# Antibody Fv variants against a ParE toxin

The target was the ParE toxin of a type II toxin-antitoxin system (parDE) from Bacteroidota.

Target sequence: MEEESSYVVDITPEGETYYYDLLKYLYSTHSEESADRKSDEILDMALSLDKMPNRGSDEDKLAFLGVGHKYLLYEVTTRKTIKIIYFIDNSAKMVYVTDFFPTEMDDSRIEERNQ

Starting Fv, numbered sequentially along each chain: VH: QVQLQESGPGLVKPSETLSLTCTVSGGSLTSGRYSWGWIRQPPGKGLEWIGSILNGKLTLYNPSLKSRVTISVDTSKNQFSLKMNSMTAADTAVYYCARLELLFGDKPGERSTAYVDYWGQGTLVTVSS VL: QSALTQPPSVSGAPGQRVAISCTGSSANGEALGPVHWYQQLPRTAPKLLIYGNDKRASGVPDRFSGSQSGTSASLVITGLQPEDEADYFCQSLDSSLRAYVFGTGTKVTVL

Predicted complex (target, then binder):
């Protein structure tokens, strides 16, 4: 039986900046009620990484850093998704969320934002 | 229109914990447009931001105070609170609760800021034996 | 710990112009982010005057104006009135500290 471990989820300074960019997008393109709900759901998904954080997909664009970045996907609409990008420090039992990346952007921007 | 009202003790003994509550009327704590925070002013001195909270989940604290400050939200009462441990005489001040409106950065990756658009009336907290 | 310096006081006669500087000090020479300004009348809570460098809050007379350039910001009061006698504080985000920082404060005296 695998013991379920709890992690502390921390949104990095860079991750917070990109979360605010996402808020700007949501409030400019959705109703107030929809933007409030989606922004809360995205944050909840990021914070859910306190359990089973290895479930995310590997972020190949950041493999060169040697850190082991992963991502979860949040569907804003049927045509727009957000990558919640993070990495795990297993010895400290920490998950660091570093980005909220809109997938319609050029994937090369992932490297730029995370250097 | 939004109104903010601080409540809590006006006198705290040294080494004890300050607990303040801000009651919000005319607005909701559940919006990503606003954060909710605490600012203090020692008598005759300037203003010091203590910390703020967005969506009841994302906290940002003044680094000089972070080790002893907790801000939390009770949405059922439309209230947010400040706890500050290990009070000393240097912590004597008027404490204001505040609503901060986000001002988003112009370009992607540019850091957003905030300004206080509503202030509470303030409550004096004295730390004395 | 405040990185925003203001003159301790300025004064002017009614009808005159006064200016209040707000100067960031950073060893890295970083530009000042958007600056906001507050007025605090005696024994009252502060109130918002200017946000985003130059935008007036609702109900603020147009004799109050703000500007920002590089590491410095300025609040200008033209046509100084007796009711303008108050303390004035600038505020910005210090990106390296991740902290909202208020300026040291300026007392405006109307002569």
């Amino acid at each position: 039986m695998e013991e379920e471990s709890s992690y502390v989820v921390d949104i990095t300074p860079e991750g917070e900046t990109y979360y605010y960019d996402l808020l700007k997008y949501l409030y400019s393109t959705h109703s107030e009620e929809s933007a409030d709900r989606k922004s809360d759901e995205i944050l909840d998904m990021a914070l859910s990484l306190d359990k089973m954080p290895n479930r995310g997909s590997d972020e190949d664009k950041l493999a060169f850093l040697g850190v082991g970045h992963k991502y979860l996907l949040y569907e804003v609409t049927t045509r727009k998704t957000i990558k919640i990008i993070y990495f795990i420090d297993n010895s400290a039992k920490m998950v660091y969320v570093t980005d909220f990346f809109p997938t319609e952007m050029d994937d090369s921007r992932i490297e730029e934002r995370n250097q | 229109q939004v109104q903010l009202q601080e409540s809590g003790p006006g006198l705290v003994k040294p080494s004890e914990t300050l607990s303040l509550t801000c009651t919000v009327s005319g607005g909701s704590l559940t919006s990503g447009r606003y954060s909710w925070g605490w600012i203090r002013q020692p008598p005759g001195k300037g203003l010091e931001w203590i910390g703020s909270i967005l969506n009841g989940k994302l906290t940002l604290y003044n680094p000089s105070l972070k080790s002893r400050v907790t801000i939390s939200v009770d949405t059922s009462k439309n209230q947010f609170s400040l706890k500050m441990n290990s009070m000393t005489a240097a912590d004597t001040a008027v404490y204001y609760c505040a609503r901060l409106e986000l001002l988003f950065g112009d370009k992607p990756g540019e850091r957003s800021t905030a300004y206080v658009d509503y202030w509470g009336q303030g409550t004096l907290v004295t730390v004395s034996s | 710990q405040s990185a925003l310096t203001q003159p301790p006081s300025v004064s002017g006669a009614p009808g005159q112009r006064v200016a209040i500087s707000c100067t960031g000090s950073s060893a890295n020479g970083e530009a000042l982010g958007p600056v906001h300004w507050y007025q605090q009348l005696p024994r009252t809570a502060p109130k918002l005057l200017i946000y985003g460098n130059d935008k007036r809050a609702s109900g603020v007379p147009d004799r109050f104006s703000g500007s920002q350039s590089g590491t410095s910001a300025s609040l200008v009061i033209t046509g100084l009135q007796p009711e303008d006698e108050a303390d004035y504080f600038c505020q910005s985000l210090d990106s390296s500290l991740r902290a909202y920082v208020f300026g040291t404060g300026t007392k405006v005296t109307v002569l």

All structures and outcomes here reflect how a prediction model saw the interface, and none was measured in a lab.

## Heavy-chain loops along the target helices

Heavy L58Y + S112D gave a poorer predicted binder than the starting design. In CDR-H2, Tyr58 kept leucine's contact with target Ile11 but traded Tyr19 for Leu43 and a hydrogen bond to Glu16, while heavy Lys57 lost Leu43. In CDR-H3, Asp112 packed more closely on target Tyr20 than serine had, but its negative charge lay near target Asp21, a possible source of repulsion.

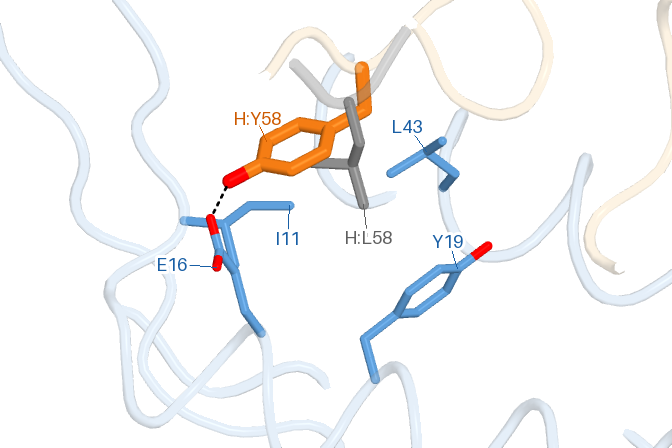
Heavy L58Y beside target Ile11, Glu16, Tyr19 and Leu43, with the old side chain gray, the new one orange and target residues blue. In every panel, a dashed line is a polar contact in that particular model; the description keeps to bonds found in a majority of the models.

Heavy T30I + R33L, both in CDR-H1, improved the modelled interface and became the parent. Thr30 had only grazed target Asp36, whereas Ile30 rested against Asp40. Leu33 gave up arginine's salt bridge to target Glu32 but packed on both Glu32 and Tyr27. Nonpolar packing may have outweighed the ion pair, since salt bridges on a surface compete with water.

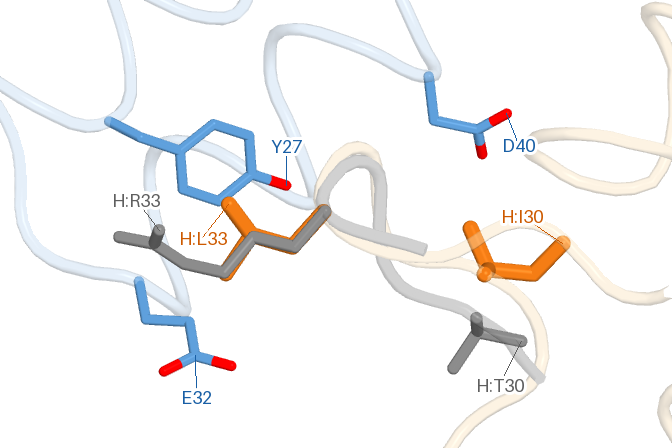
Heavy R33L and T30I with target Tyr27, Glu32 and Asp40.

With heavy S31H + F104H, computed binding went down. His31 replaced serine's hydrogen bond to target Asp36 with one to Asp40. In CDR-H3, Phe104 had lain against target Leu23 and Lys24, but the more polar histidine bonded to Asp21 instead. The Fv shifted, and heavy Ile30 and Leu33 left their partners. New contacts elsewhere apparently did not compensate.

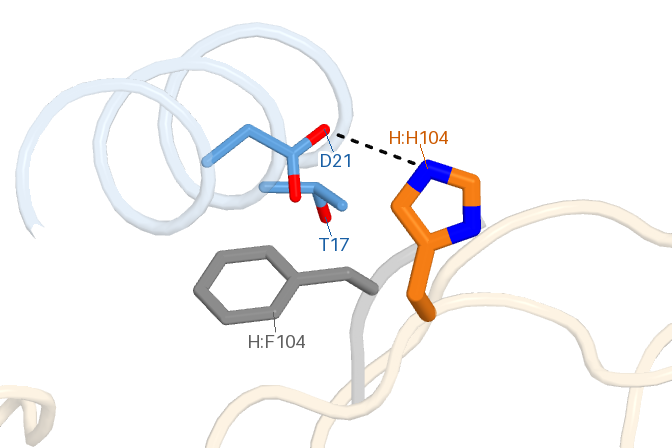
Heavy F104H near target Thr17 and Asp21, with the old binder overlaid on the new pose.

Heavy L33F + R111N was expected to reduce affinity. Phe33 stayed on target Tyr27 and added a backbone hydrogen bond to it, but lost Glu32, perhaps because a rigid ring fitted less well between them. Position 111 in CDR-H3 made only glancing contact with either side chain.

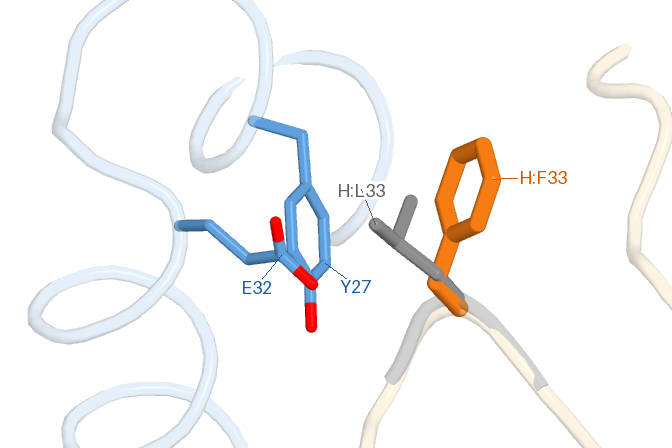
Heavy L33F with target Tyr27 and Glu32.

The modelled interface deteriorated with heavy G32M + D106R. Gly32 had hydrogen-bonded through its backbone to target Tyr27; methionine instead packed against Tyr27, Ser39, Asp40 and Leu43. Its bulk may have displaced CDR-H1, since heavy Ile30, Ser31 and Leu33 all lost contacts. Arg106 lacked aspartate's backbone bond to target Lys24 and only brushed that like-charged residue.

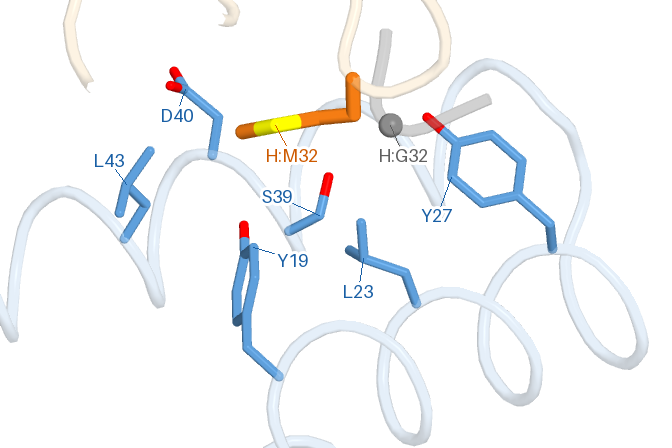
Heavy G32M among target Tyr19, Leu23, Tyr27, Ser39, Asp40 and Leu43.

Heavy S112T + light Y100N was computed to be favorable and was carried forward. Heavy Thr112 packed on target Tyr20, as serine did in the parent, but with an extra methyl group. Light position 100, in CDR-L3, had no steady contact before or after. Heavy Asp106 and Gly109 lost backbone bonds to target Lys24 and Asp21, so the contacts did not explain the gain.

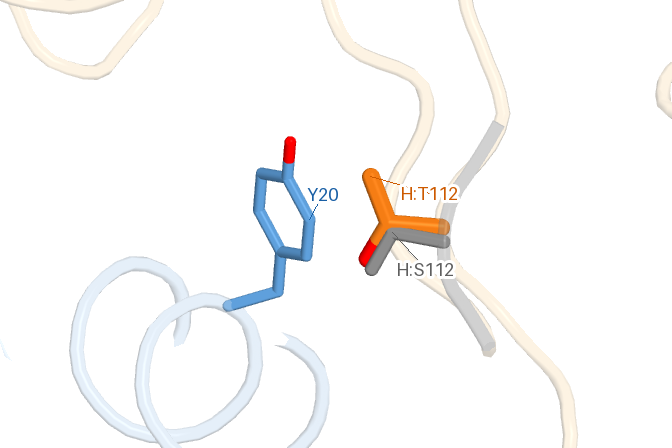
Heavy S112T next to target Tyr20.

## CDR-H3 at target Leu23 and Lys24

Heavy L33N + F104V made a far poorer predicted binder. Asn33 retained target Tyr27 without Glu32, and the short Val104 reached Lys24 but no longer Leu23. Heavy Leu54, Asn55 and Leu58 also lost packing, suggesting that reduced nonpolar bulk in the flanking loops loosened CDR-H2.

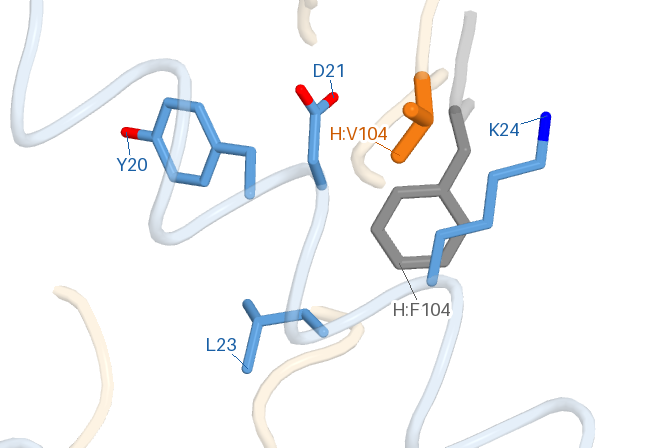
Heavy F104V with target Tyr20, Asp21, Leu23 and Lys24.

Computed binding fell sharply with heavy N55V + F104W. Asn55 had hydrogen-bonded to target Tyr19 and Ser39 and touched Leu43, while Phe104 had covered Leu23 and Lys24. The variant could not be placed reliably on the target, so its contacts were unknown. Valine's branching or tryptophan's size could each have interfered.

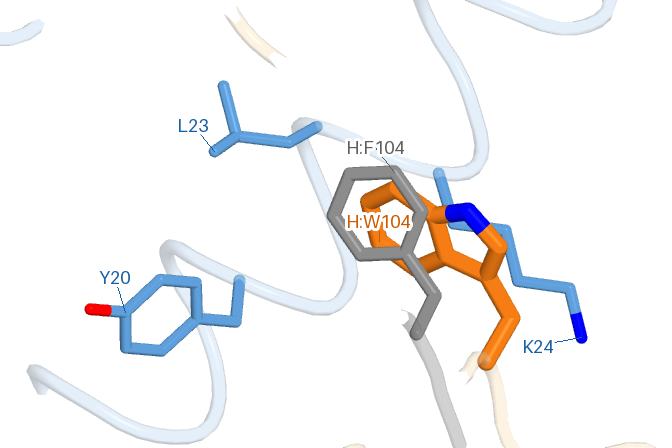
Heavy F104W with target Tyr20, Leu23 and Lys24.

Heavy S31V + F104K was expected to reduce affinity greatly. Val31 had no hydroxyl to bond with target Asp36. Lys104 left Leu23 and Lys24 to lie on Tyr20 and form a salt bridge with Asp21. The pose moved, and heavy Leu54 came away from target Tyr19 and Tyr20. As with histidine, a polar link to Asp21 seemed a weak replacement for phenylalanine's packing.

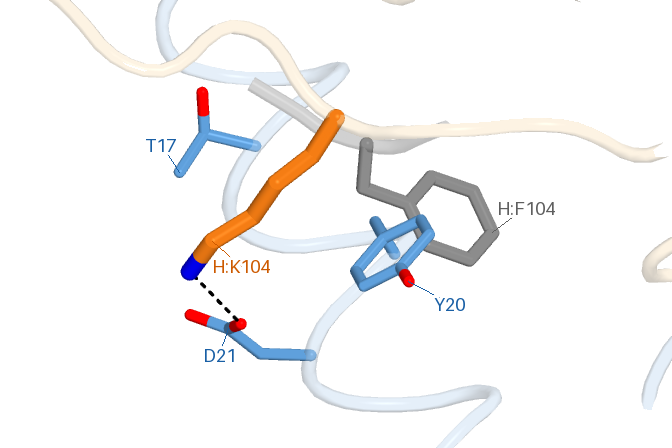
Heavy F104K near target Thr17, Tyr20 and Asp21, with the old binder overlaid on the new pose.

## CDR-H2 and the surfaces beside it

Heavy N55L + L60N was expected to enhance affinity and became the parent. Leu55 exchanged asparagine's hydrogen bonds for packing across target Tyr19, Ser39, Asp40 and Leu43, plausibly suiting a site lined by a ring and another leucine. Asn60 lost the faint contact that leucine had made with target Glu16. Heavy Leu54 let go of Tyr19, while the backbone bonds from heavy Asp106 and Gly109 returned.

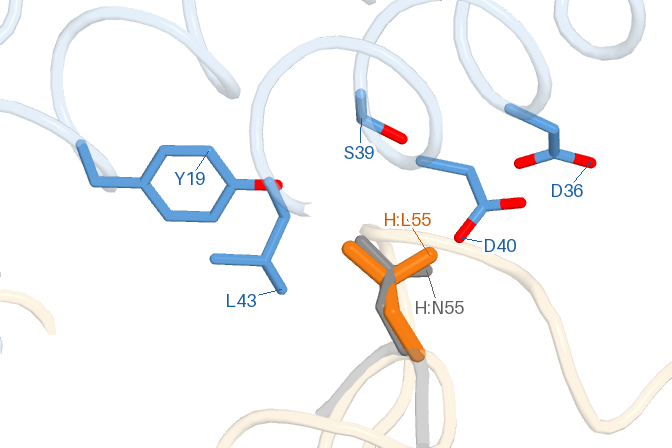
Heavy N55L among target Tyr19, Asp36, Ser39, Asp40 and Leu43.

Heavy L58R + T112F was computed to be strongly unfavorable. Leu58 had only skimmed the target, whereas arginine packed on Ile11 and formed a salt bridge with Glu16. Phe112 extended threonine's contact with target Tyr20 to Glu16. Heavy Leu55 lost target Tyr19, possibly through crowding, but the contacts hardly accounted for so large a drop.

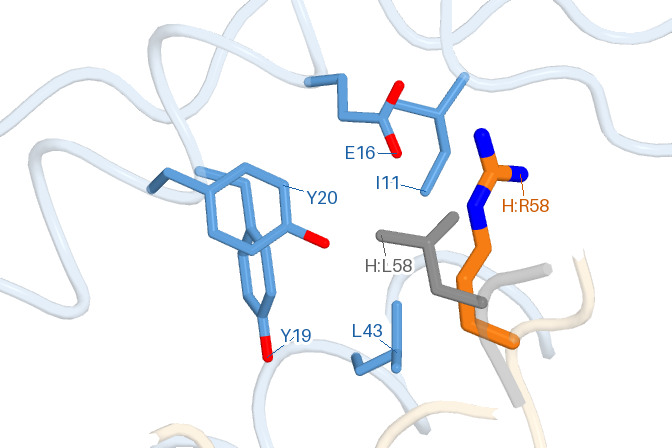
Heavy L58R with target Ile11, Glu16, Tyr19, Tyr20 and Leu43.

Heavy G105A + light G33A left computed binding about the same, and the parent was kept. Heavy Ala105 preserved glycine's backbone bond to target Lys24, and light position 33, in CDR-L1, had no steady contact either way. Heavy Asp106 swapped its backbone bond to Lys24 for a salt bridge, while heavy Leu54 and Gly109 lost contacts.

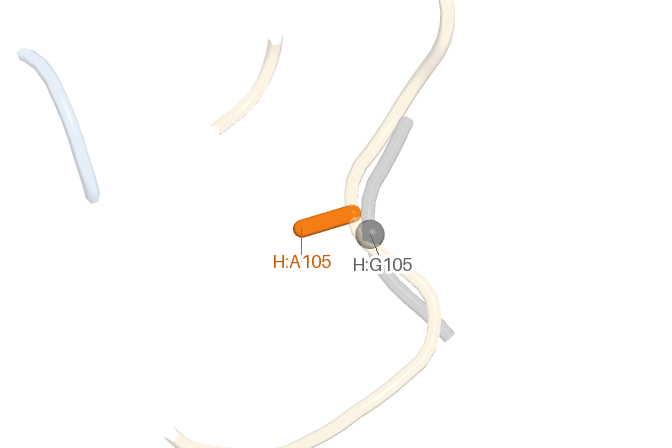
Heavy G105A, with no target residue near enough to be drawn.

The modelled interface deteriorated with heavy L55Y + light R98S. Heavy Tyr55 formed hydrogen bonds to target Tyr27, Ser39 and the Asp36 backbone but lost leucine's packing on Tyr19, and heavy Ser31 lost its bond to Asp36. In CDR-L3, light Ser98 still touched target Pro13 but lacked arginine's salt bridge to Glu16. Either substitution could have been responsible.

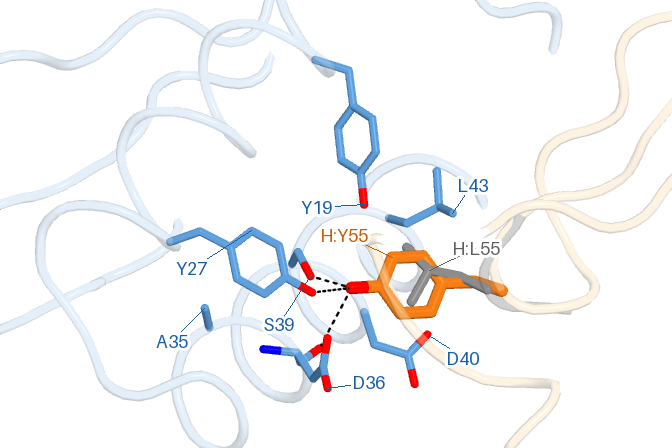
Heavy L55Y among target Tyr19, Tyr27, Ala35, Asp36, Ser39, Asp40 and Leu43.

## Heavy CDR-H1 and CDR-H3 around target Tyr20

Heavy S35Q + R111Q made no clear difference to predicted affinity. In CDR-H1, Gln35 reached target Tyr20 with a hydrogen bond where serine had made no steady contact, perhaps only replacing a bond to water. Neither Arg111 nor Gln111 engaged the target consistently.

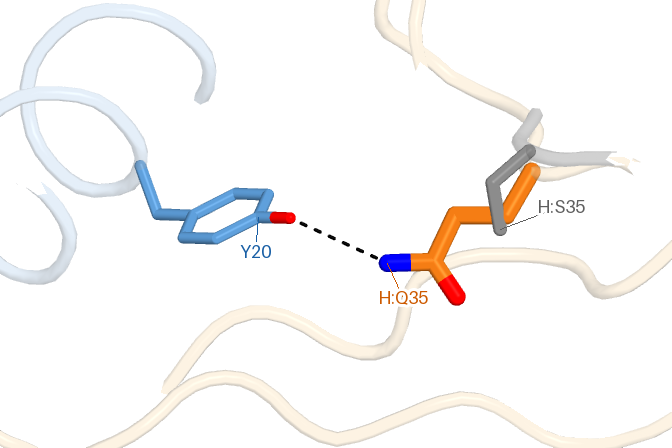
Heavy S35Q next to target Tyr20.

Heavy R111Q + T113E was also computed to be roughly neutral. Neither CDR-H3 position had a lasting target contact before or after, which probably explained their tolerance of altered charge. Heavy Phe104 additionally touched target Tyr20.

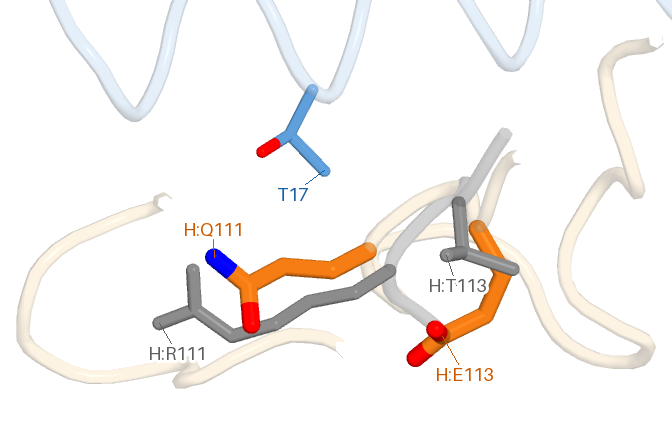
Heavy R111Q and T113E with target Thr17.

With heavy S35Q + G105A, computed binding held level. Gln35 again added a bond to target Tyr20, and Ala105 kept the backbone bond to Lys24, which needed no particular side chain. Heavy Asp106 again switched to a salt bridge with Lys24, and heavy Gly109 released target Asp21.

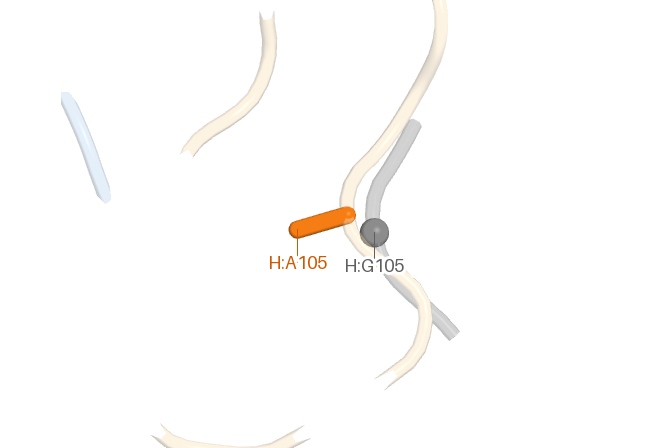
Heavy G105A, drawn without target residues because none lay close enough.

Heavy L33V + F104L was a much poorer predicted binder. The shorter Val33 held target Tyr27 but lost Glu32. Leu104 still met Leu23 and Lys24, yet heavy Leu54 and Leu102 both lost target Tyr20. Phenylalanine's ring may have supported the neighboring packing in a way leucine could not.

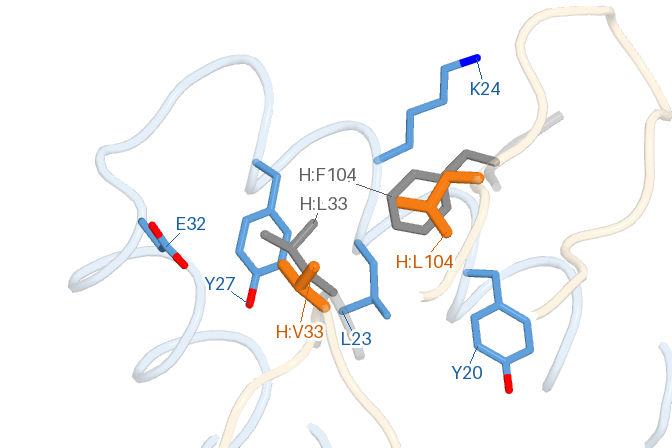
Heavy F104L and L33V with target Tyr20, Leu23, Lys24, Tyr27 and Glu32.

## The interface as a whole

The best design carried heavy T30I + R33L + N55L + L60N + S112T and light Y100N. It was a far better predicted binder than the starting Fv, and its interface was modelled with confidence.

Final Fv: VH: QVQLQESGPGLVKPSETLSLTCTVSGGSLISGLYSWGWIRQPPGKGLEWIGSILLGKLTNYNPSLKSRVTISVDTSKNQFSLKMNSMTAADTAVYYCARLELLFGDKPGERTTAYVDYWGQGTLVTVSS VL: QSALTQPPSVSGAPGQRVAISCTGSSANGEALGPVHWYQQLPRTAPKLLIYGNDKRASGVPDRFSGSQSGTSASLVITGLQPEDEADYFCQSLDSSLRANVFGTGTKVTVL

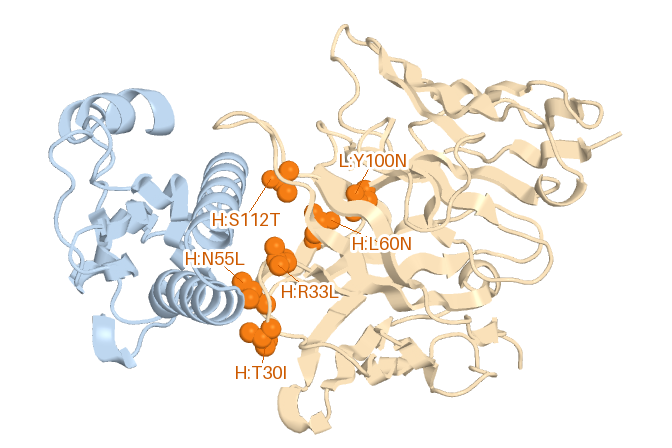
The final complex, with the target pale blue, the binder pale orange and side chains differing from the start shown as orange spheres.

The predictions favored nonpolar side chains of the right size against the target's helices. On the heavy chain, these were Ile30 on target Asp40, Leu33 across Tyr27 and Glu32, Leu55 between Tyr19 and Leu43, and Phe104 on Leu23 and Lys24. Heavy Leu54, Leu102 and the compact, uncharged Thr112 covered target Tyr20. Substitutions were always tested in pairs, so these individual preferences remained inferences.

The favored designs also kept their polar anchors: heavy Lys57 paired with target Asp40 and Asp44, light Arg98 with Glu16, and heavy Ser31 with Asp36. Heavy Gly32 and Gly105 supplied backbone bonds to target Tyr27 and Lys24. Alanine was tolerated at heavy 105, and glutamine at heavy 35 and 111.

The predictions argued against replacing heavy Phe104 or Leu33, adding bulk at heavy 32, 58 or 112, and placing an acid near target Asp21. Extra hydrogen bonds or salt bridges were not enough to improve predicted binding when existing packing was lost.